# Mutational analysis of an antibody Fv designed against a winged helix-turn-helix protein

The target is a winged helix-turn-helix domain-containing protein from *Nonomuraea*.

Target sequence, possibly a single domain: MTQFEFKDNEYRWVQVYELLKQRIADGVYRPDMPLPSERQLEQELGVAQKTIRKAFHRLRAEGFVYTKPHLGTFVTDHSRDVADTQGP

Starting Fv, numbered sequentially along each chain: VH: EVQLVESGGGLVQPGGSLRLSCAASGFTFSDYMMSWVRQAPGKGPEWVANINHADGLKHYVDSVKGRFTISRDNAKNSLYLQMNSLRAEDTAVYYCARLKPFSLVLAYWGQGTLVTVSS VL: DIQMTQSPSSLSASVGDRVTVTCRASEFVLKFLNWYQQKPGKAPKVLIYAASKLASGVPSRFSGSGSGTDFTLTISSLQPEDFATYYCQQINDFPLTFGQGTKLEIK

All structures and binding outcomes described here are computed predictions, and none has been measured.

## Round 1

Heavy H59→N, in CDR-H2, underperforms the starting design in silico. Like histidine, asparagine hydrogen bonds to target H57, so that bond alone seems insufficient and the larger imidazole ring may fit better. Contacts also shift elsewhere, with some gained and the packing of heavy A54 against target Y66 lost. The starting design remains the baseline.

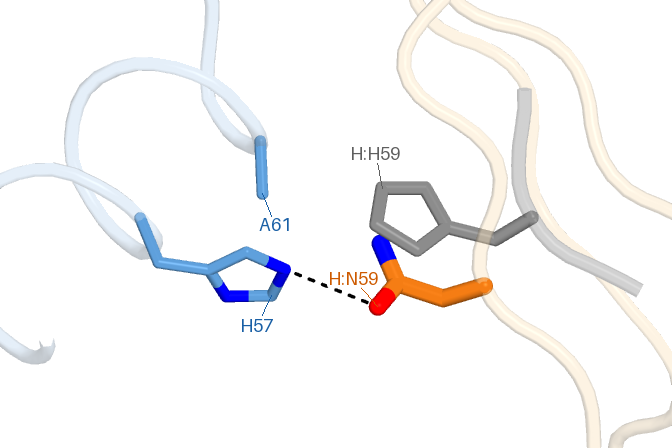
Heavy H59→N beside target H57 and A61, with the old side chain in gray, the new one in orange and target residues in blue. Each close-up shows one of several predicted models, with close polar atoms joined by dashes; the text follows the consensus of the predictions, so the two can differ.

## Round 2

Heavy S103→T in CDR-H3 and light F28→I in CDR-L1 together give a poorer predicted binder. Threonine only grazes target E62, as serine does, and isoleucine takes over the packing against target Y11. Nearby, light L30 loses its contact with target V14. Looser CDR-L1 packing is a plausible cause, although the two mutations cannot be separated.

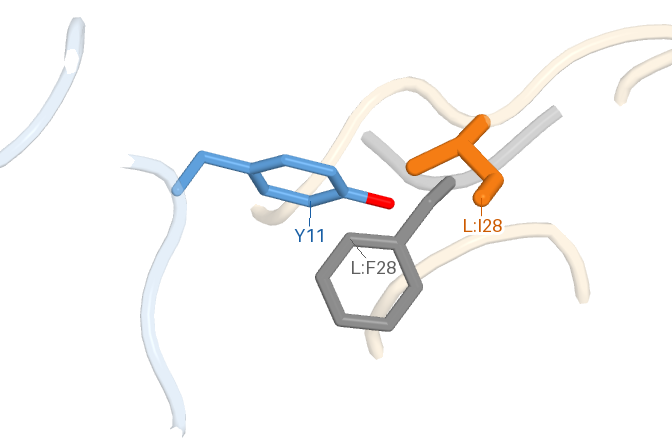
Light F28→I next to target Y11.

## Round 3

With heavy L57→R, S103→H and L104→R, the Fv is predicted to bind far more weakly. In the baseline, heavy L57 in CDR-H2 rests against target R60, while in CDR-H3 heavy S103 skims target E62 and heavy L104 skims target R58, A61 and E62. The variant cannot be placed reliably, so its contacts are unknown. Adding arginines close to target R58 and R60 may introduce both crowding and charge repulsion.

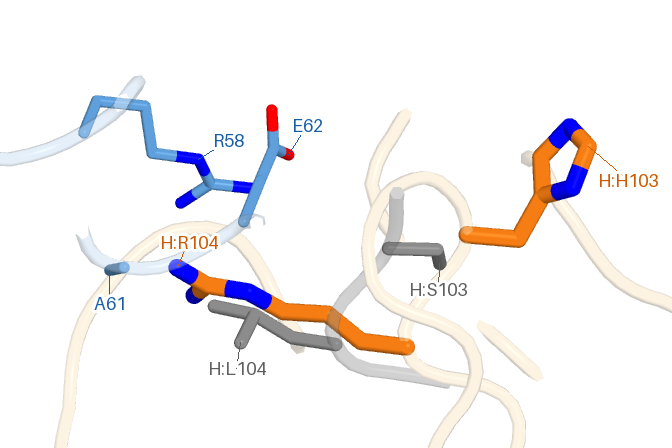
Heavy L104→R and S103→H, laid onto the baseline pose, with target R58, A61 and E62.

## Round 4

The modelled interaction gets weaker when heavy L57→E is paired with heavy H59→Q. Glutamate exchanges leucine's packing against target R60 for a salt bridge, while glutamine loses the hydrogen bond to target H57 and finds no stable partner. Any benefit from the ion pair is apparently too small to offset these losses in CDR-H2.

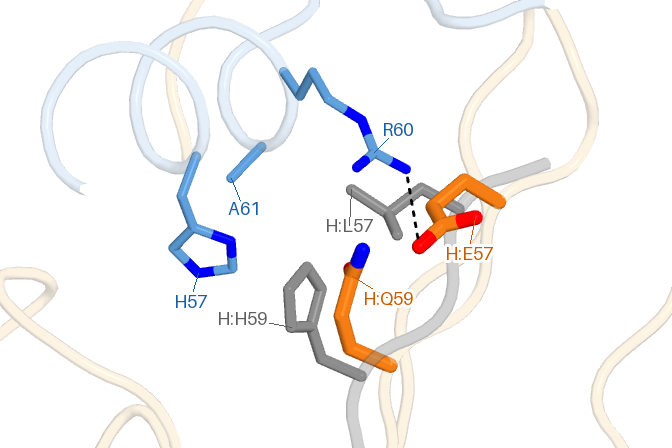
Heavy L57→E and H59→Q facing target H57, R60 and A61.

## Round 5

Heavy M33→N in CDR-H1 and heavy P101→R in CDR-H3 together outperform the baseline in silico. Where methionine lies against target E62, asparagine hydrogen bonds to the backbone of target A61. Arginine forms a salt bridge with target D81, replacing proline's marginal contact with target A83. Heavy S103 also gains a main-chain hydrogen bond to the backbone of target E62. The added polar pairing probably explains the gain, though neither mutation can be credited alone. Both enter the baseline.

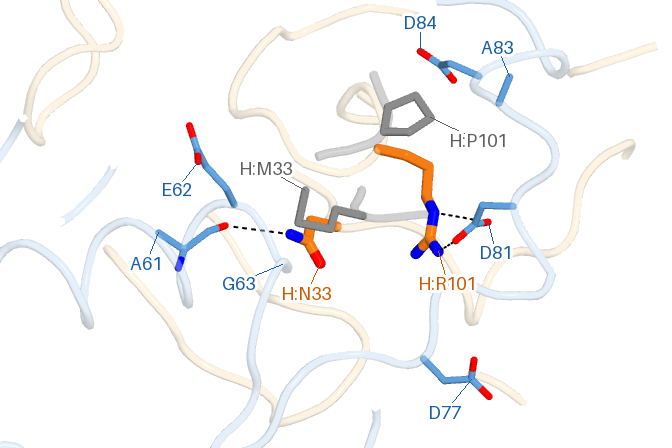
Heavy M33→N and P101→R among target residues including A61, E62, D81 and A83.

## Round 6

Combining heavy N52→A with heavy L104→N yields a much poorer predicted binder. In the baseline, heavy N52 in CDR-H2 hydrogen bonds to the backbone of target R60, and heavy L104 now sits against target A61 and E62. No dependable binding geometry emerges for the variant. Alanine cannot make a side-chain hydrogen bond and asparagine offers less nonpolar surface than leucine, so either change could be responsible.

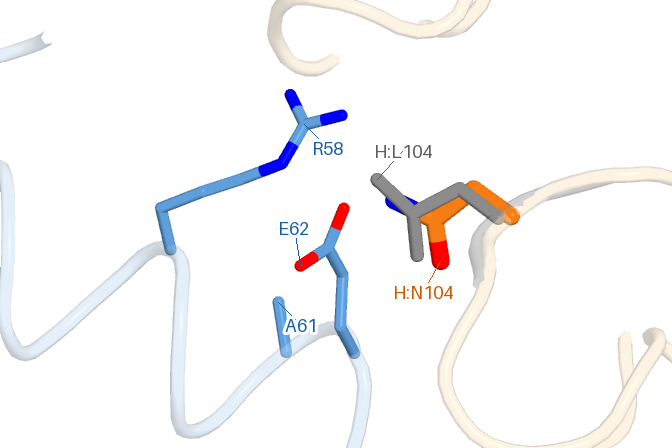
Heavy L104→N, superimposed on the baseline pose, near target R58, A61 and E62.

## Round 7

A variant carrying heavy L99→P and L106→E in CDR-H3, plus light A55→Q in CDR-L2, is predicted to bind more tightly. None of these positions holds a persistent target contact in either the baseline or the variant.

The differences appear elsewhere. Heavy N33 moves its hydrogen bond from the backbone of target A61 to that of E62, and heavy H53 settles against target G63 and bonds to its backbone. Meanwhile, heavy A54 leaves target Y66, and heavy S103 loses its main-chain bond to target E62. The effect is presumably indirect, perhaps through a change in loop shape. All three mutations are carried forward.

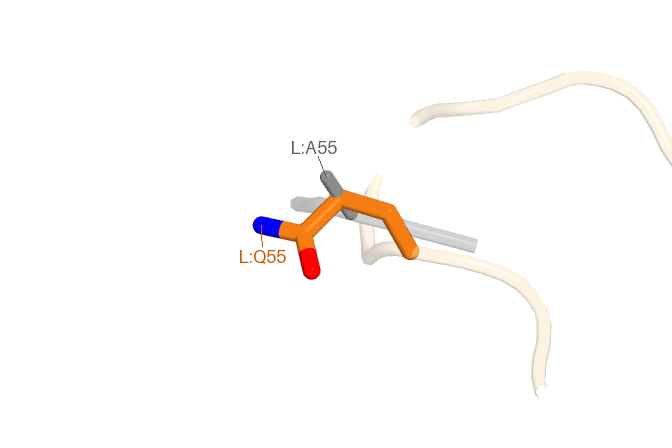
Light A55→Q, with no target residue near enough to be drawn.

## Round 8

Heavy F102→M with heavy L104→K underperforms in silico by a wide margin. The baseline phenylalanine lies across target G63, F64, H78 and S79, and the leucine meets target E62. The variant's position on the target is too uncertain to assign contacts. Flexible methionine may substitute poorly for a flat ring, and lysine, although complementary to target E62, would also lie near the positive charge of target R58.

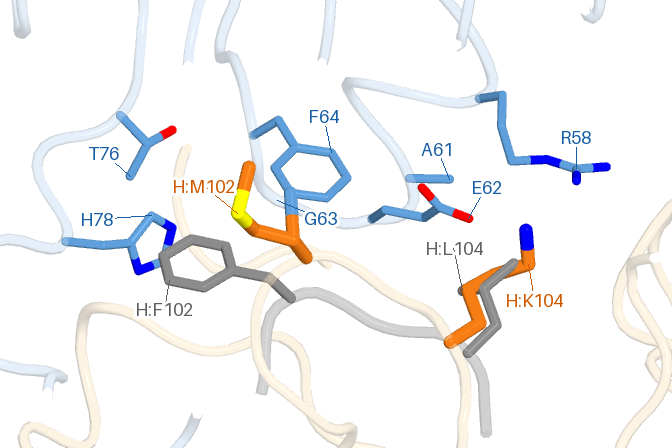
Heavy F102→M and L104→K with target residues including R58, E62, F64 and H78.

## Round 9

Predicted binding becomes far weaker with heavy A54→Q in CDR-H2 and light F32→S in CDR-L1. Light F32 spans target V14, Y17 and R58, whereas serine scarcely reaches R58. Heavy position 54 switches its packing from target G63 to Y66, and heavy H53 loses its bond to the target G63 backbone. Removing the aromatic ring is a likely cost, but the CDR-H2 disturbance may contribute.

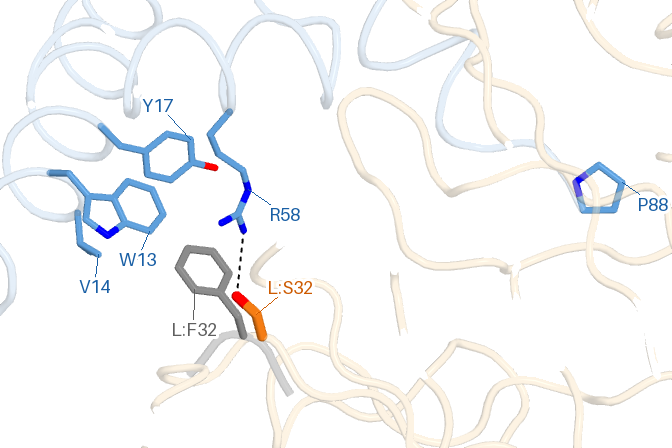
Light F32→S with target W13, V14, Y17, R58 and P88.

## Round 10

Light F94→M, in CDR-L3, leaves the modelled interaction essentially unchanged. Phenylalanine presses against target H57 and A61, while methionine only brushes A61. This patch of helix thus seems to depend little on the ring. The baseline keeps phenylalanine.

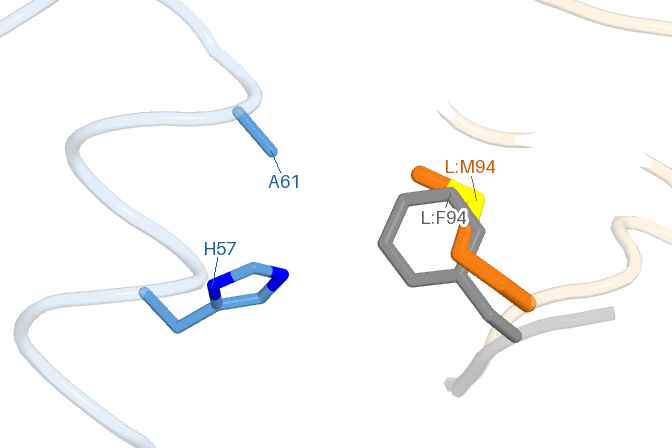
Light F94→M alongside target H57 and A61.

## Round 11

Heavy P99→L and R101→P, which restore two starting residues, make a poorer predicted binder. Heavy position 99 has no lasting target contact in either form. Heavy R101 by now lacks its salt bridge and only grazes target H78 and V82, and proline likewise grazes V82. The contacts do not explain the decline, which may instead reflect CDR-H3 conformation.

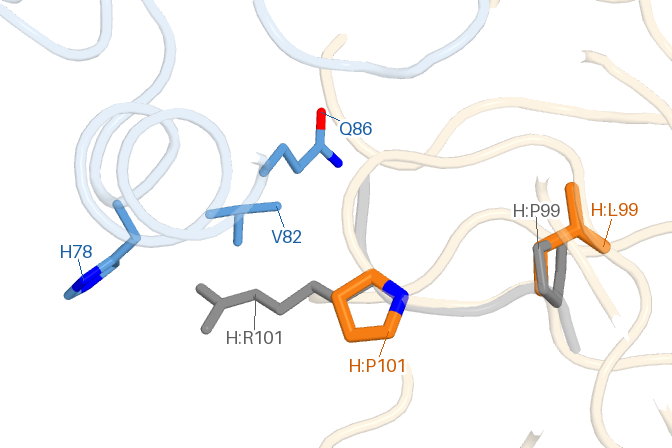
Heavy R101→P and P99→L with target H78, V82 and Q86.

## Round 12

Heavy H59→A, together with light L30→W and K31→H, weakens the modelled interaction. Alanine gives up both the hydrogen bond and the packing with target H57. In CDR-L1, tryptophan retains leucine's contact with target V14 and adds Y11, while light position 31 stays unengaged. Losing heavy H59 is a reasonable explanation given round 1, although the light-chain mutations are not tested separately.

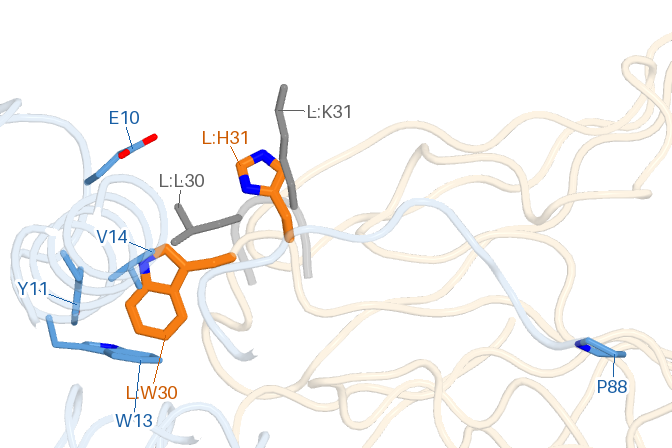
Light L30→W and K31→H near target E10, Y11, W13, V14 and P88.

## Round 13

With heavy N52→I alone, the Fv is predicted to bind more weakly. Isoleucine rests on target A61 but cannot reproduce the hydrogen bond to the target R60 backbone. Its neighbours are affected too: heavy H53 loses its bond to target G63, and heavy D55 loses its packing with target R60 and its bond to the T67 backbone. The asparagine therefore appears to help position much of CDR-H2.

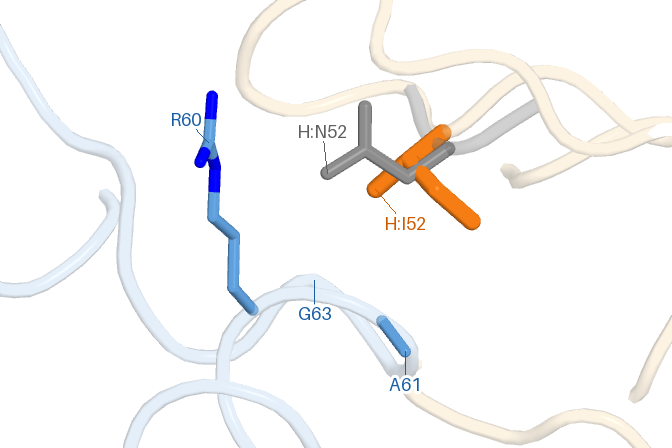
Heavy N52→I beside target R60, A61 and G63.

## Round 14

The combination of heavy F102→L, light F32→L and light F94→Y underperforms in silico. Heavy L102 still covers target G63, F64 and S79 but loses H78. Light L32 gives up target V14 and Y17 and retains only a faint contact with R58, and light Y94 merely skims target H57 and A61. Packing thins at every mutated site, which probably accounts for the result without singling one out.

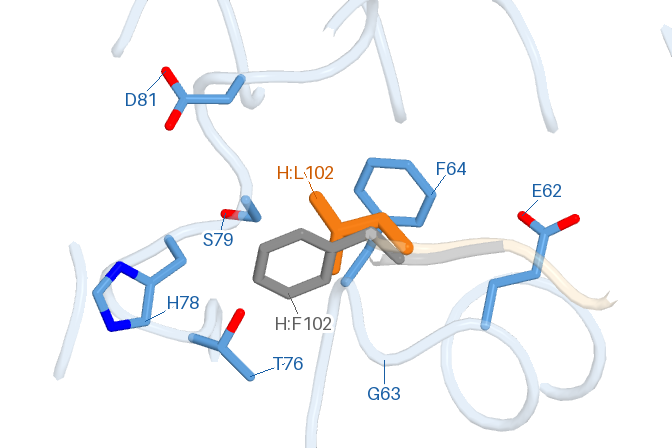
Heavy F102→L among target residues including G63, F64, H78 and S79.

## Round 15

Predicted binding is about the same after light D93→N in CDR-L3. The salt bridge to target K54 becomes a hydrogen bond, suggesting that a neutral polar partner serves this lysine about as well as a charged one. Aspartate stays in the baseline.

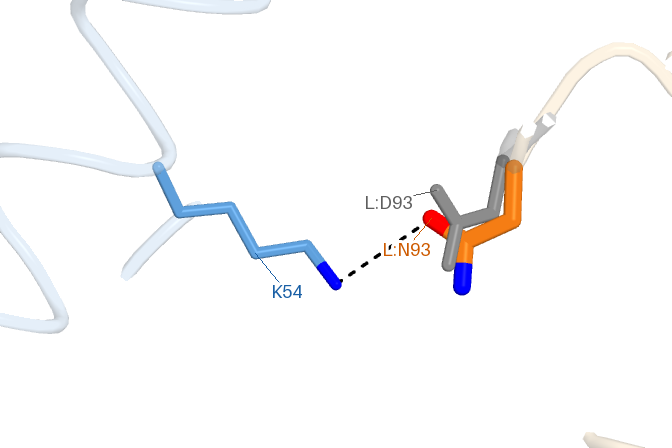
Light D93→N opposite target K54.

## Round 16

Heavy N33→D produces a far poorer predicted binder. The hydrogen bond to the target E62 backbone disappears, leaving only glancing contacts with target A61, E62 and G63. Heavy H53 also loses its bond to target G63, and heavy A54 its packing there. Aspartate closely matches asparagine in shape, but its side chain cannot donate to a backbone carbonyl, and it brings negative charge near target E62. Both properties probably matter.

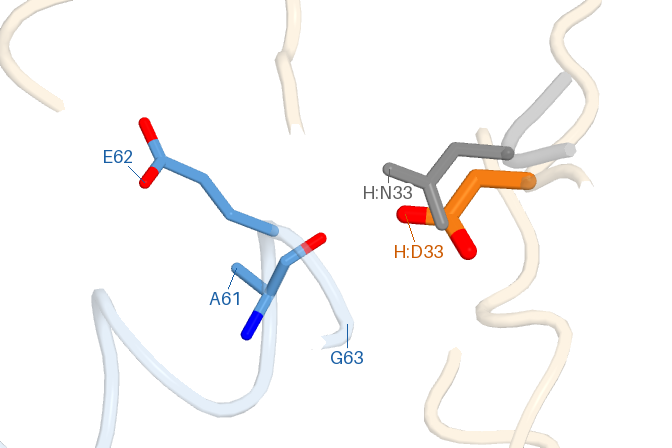
Heavy N33→D next to target A61, E62 and G63.

## Round 17

The modelled interaction gets much weaker with heavy L57→E and F102→Y. Glutamate stays against target R60 and adds a salt bridge to it, but loses target A61. Tyrosine preserves the ring's packing and bonds to the backbone of target H78 and S79, while light L30 gains contact with target W13. However, heavy D55 loses its salt bridge and packing with target R60, along with its bond to target T67.

The two heavy-chain carboxylates may compete for one arginine. Yet the same glutamate spares heavy D55 in round 4, so the tyrosine or the altered baseline may also be involved.

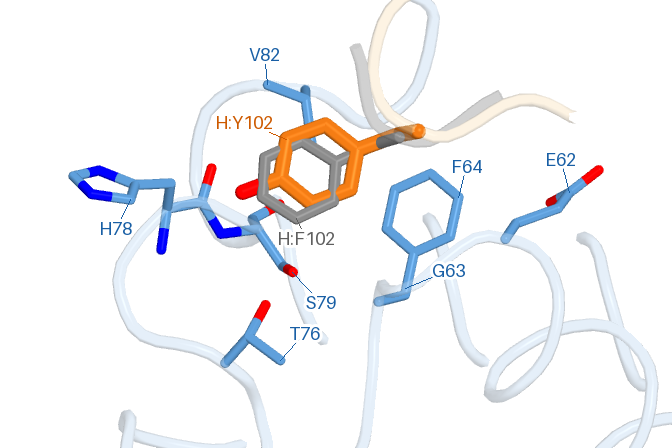
Heavy F102→Y with target residues including G63, F64, H78 and S79.

## Round 18

Light L30→S gives a better predicted binder. Leucine's packing against target V14 is replaced by a hydrogen bond from serine to target E10, and the backbone of light F28 gains a hydrogen bond to target Y11. A small polar side chain may let CDR-L1 sit more favorably against this target loop. The mutation joins the baseline.

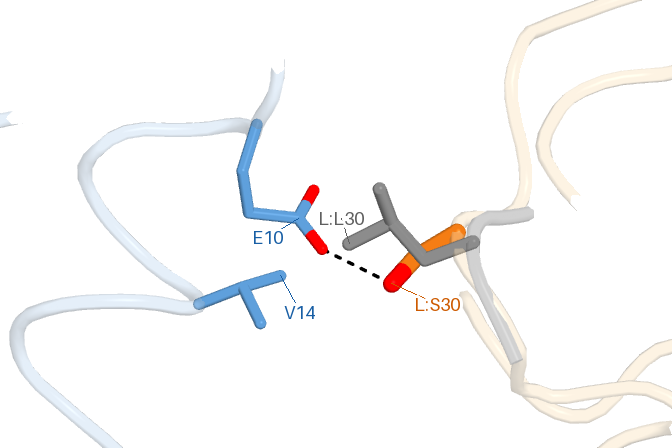
Light L30→S near target E10 and V14.

## The resulting design

The best design overall is that of round 18, which is predicted to bind far more tightly than the starting Fv and has a confidently modelled interface. It carries heavy M33→N, L99→P, P101→R and L106→E, with light L30→S and A55→Q.

Final Fv: VH: EVQLVESGGGLVQPGGSLRLSCAASGFTFSDYNMSWVRQAPGKGPEWVANINHADGLKHYVDSVKGRFTISRDNAKNSLYLQMNSLRAEDTAVYYCARPKRFSLVEAYWGQGTLVTVSS VL: DIQMTQSPSSLSASVGDRVTVTCRASEFVSKFLNWYQQKPGKAPKVLIYAASKLQSGVPSRFSGSGSGTDFTLTISSLQPEDFATYYCQQINDFPLTFGQGTKLEIK

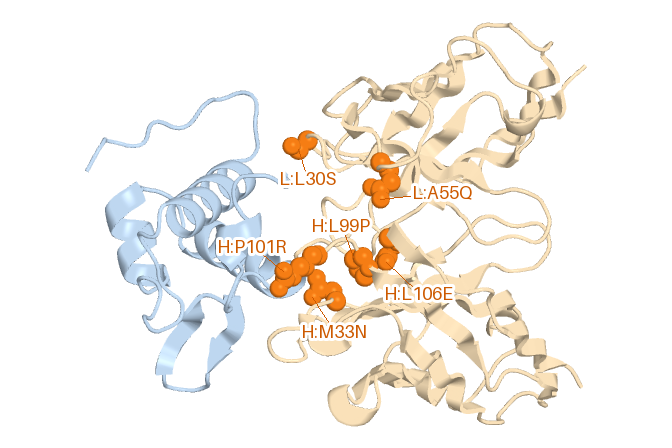
The whole final complex, with the target in pale blue, the binder in pale orange and side chains that differ from the start as orange spheres.

## What the target asks of a binder

The predictions favor hydrogen-bond donors facing the target backbone from R60 to G63, where a helix ends. Heavy N33, N52 and H53 fill this role, and single mutations support both asparagines. Beside them, the preferred arrangement has acidic heavy D55 and nonpolar heavy L57 engaging target R60, and histidine at heavy 59 meeting target H57.

The broadest packing comes from phenylalanines. Heavy F102 covers target G63, F64, T76, H78, S79 and V82, and light F32 covers target W13, V14, Y17, R58 and P88. Heavy L104 adds nonpolar contact with target R58 and E62. The predictions favor keeping all three, although each is replaced only alongside other mutations.

On the light chain, the models prefer serine to leucine at position 30, facing target E10, with light F28 against target Y11. The backbones of light I91 and N92 bond to target R58. Light 93 tolerates a neutral amide, and light 94 tolerates methionine. Heavy P99, R101 and E106 and light Q55 belong to favorable combinations despite lacking firm final contacts.

The changes to avoid, on these predictions, are an acid at heavy 33, a nonpolar residue at heavy 52 and replacement of heavy H59. Combined mutations also caution against charge at heavy 57, polar or charged residues at heavy 104, and smaller side chains at heavy 102 or light 32. A new salt bridge or hydrogen bond is not expected to help if it displaces the contacts already holding the loops against the target.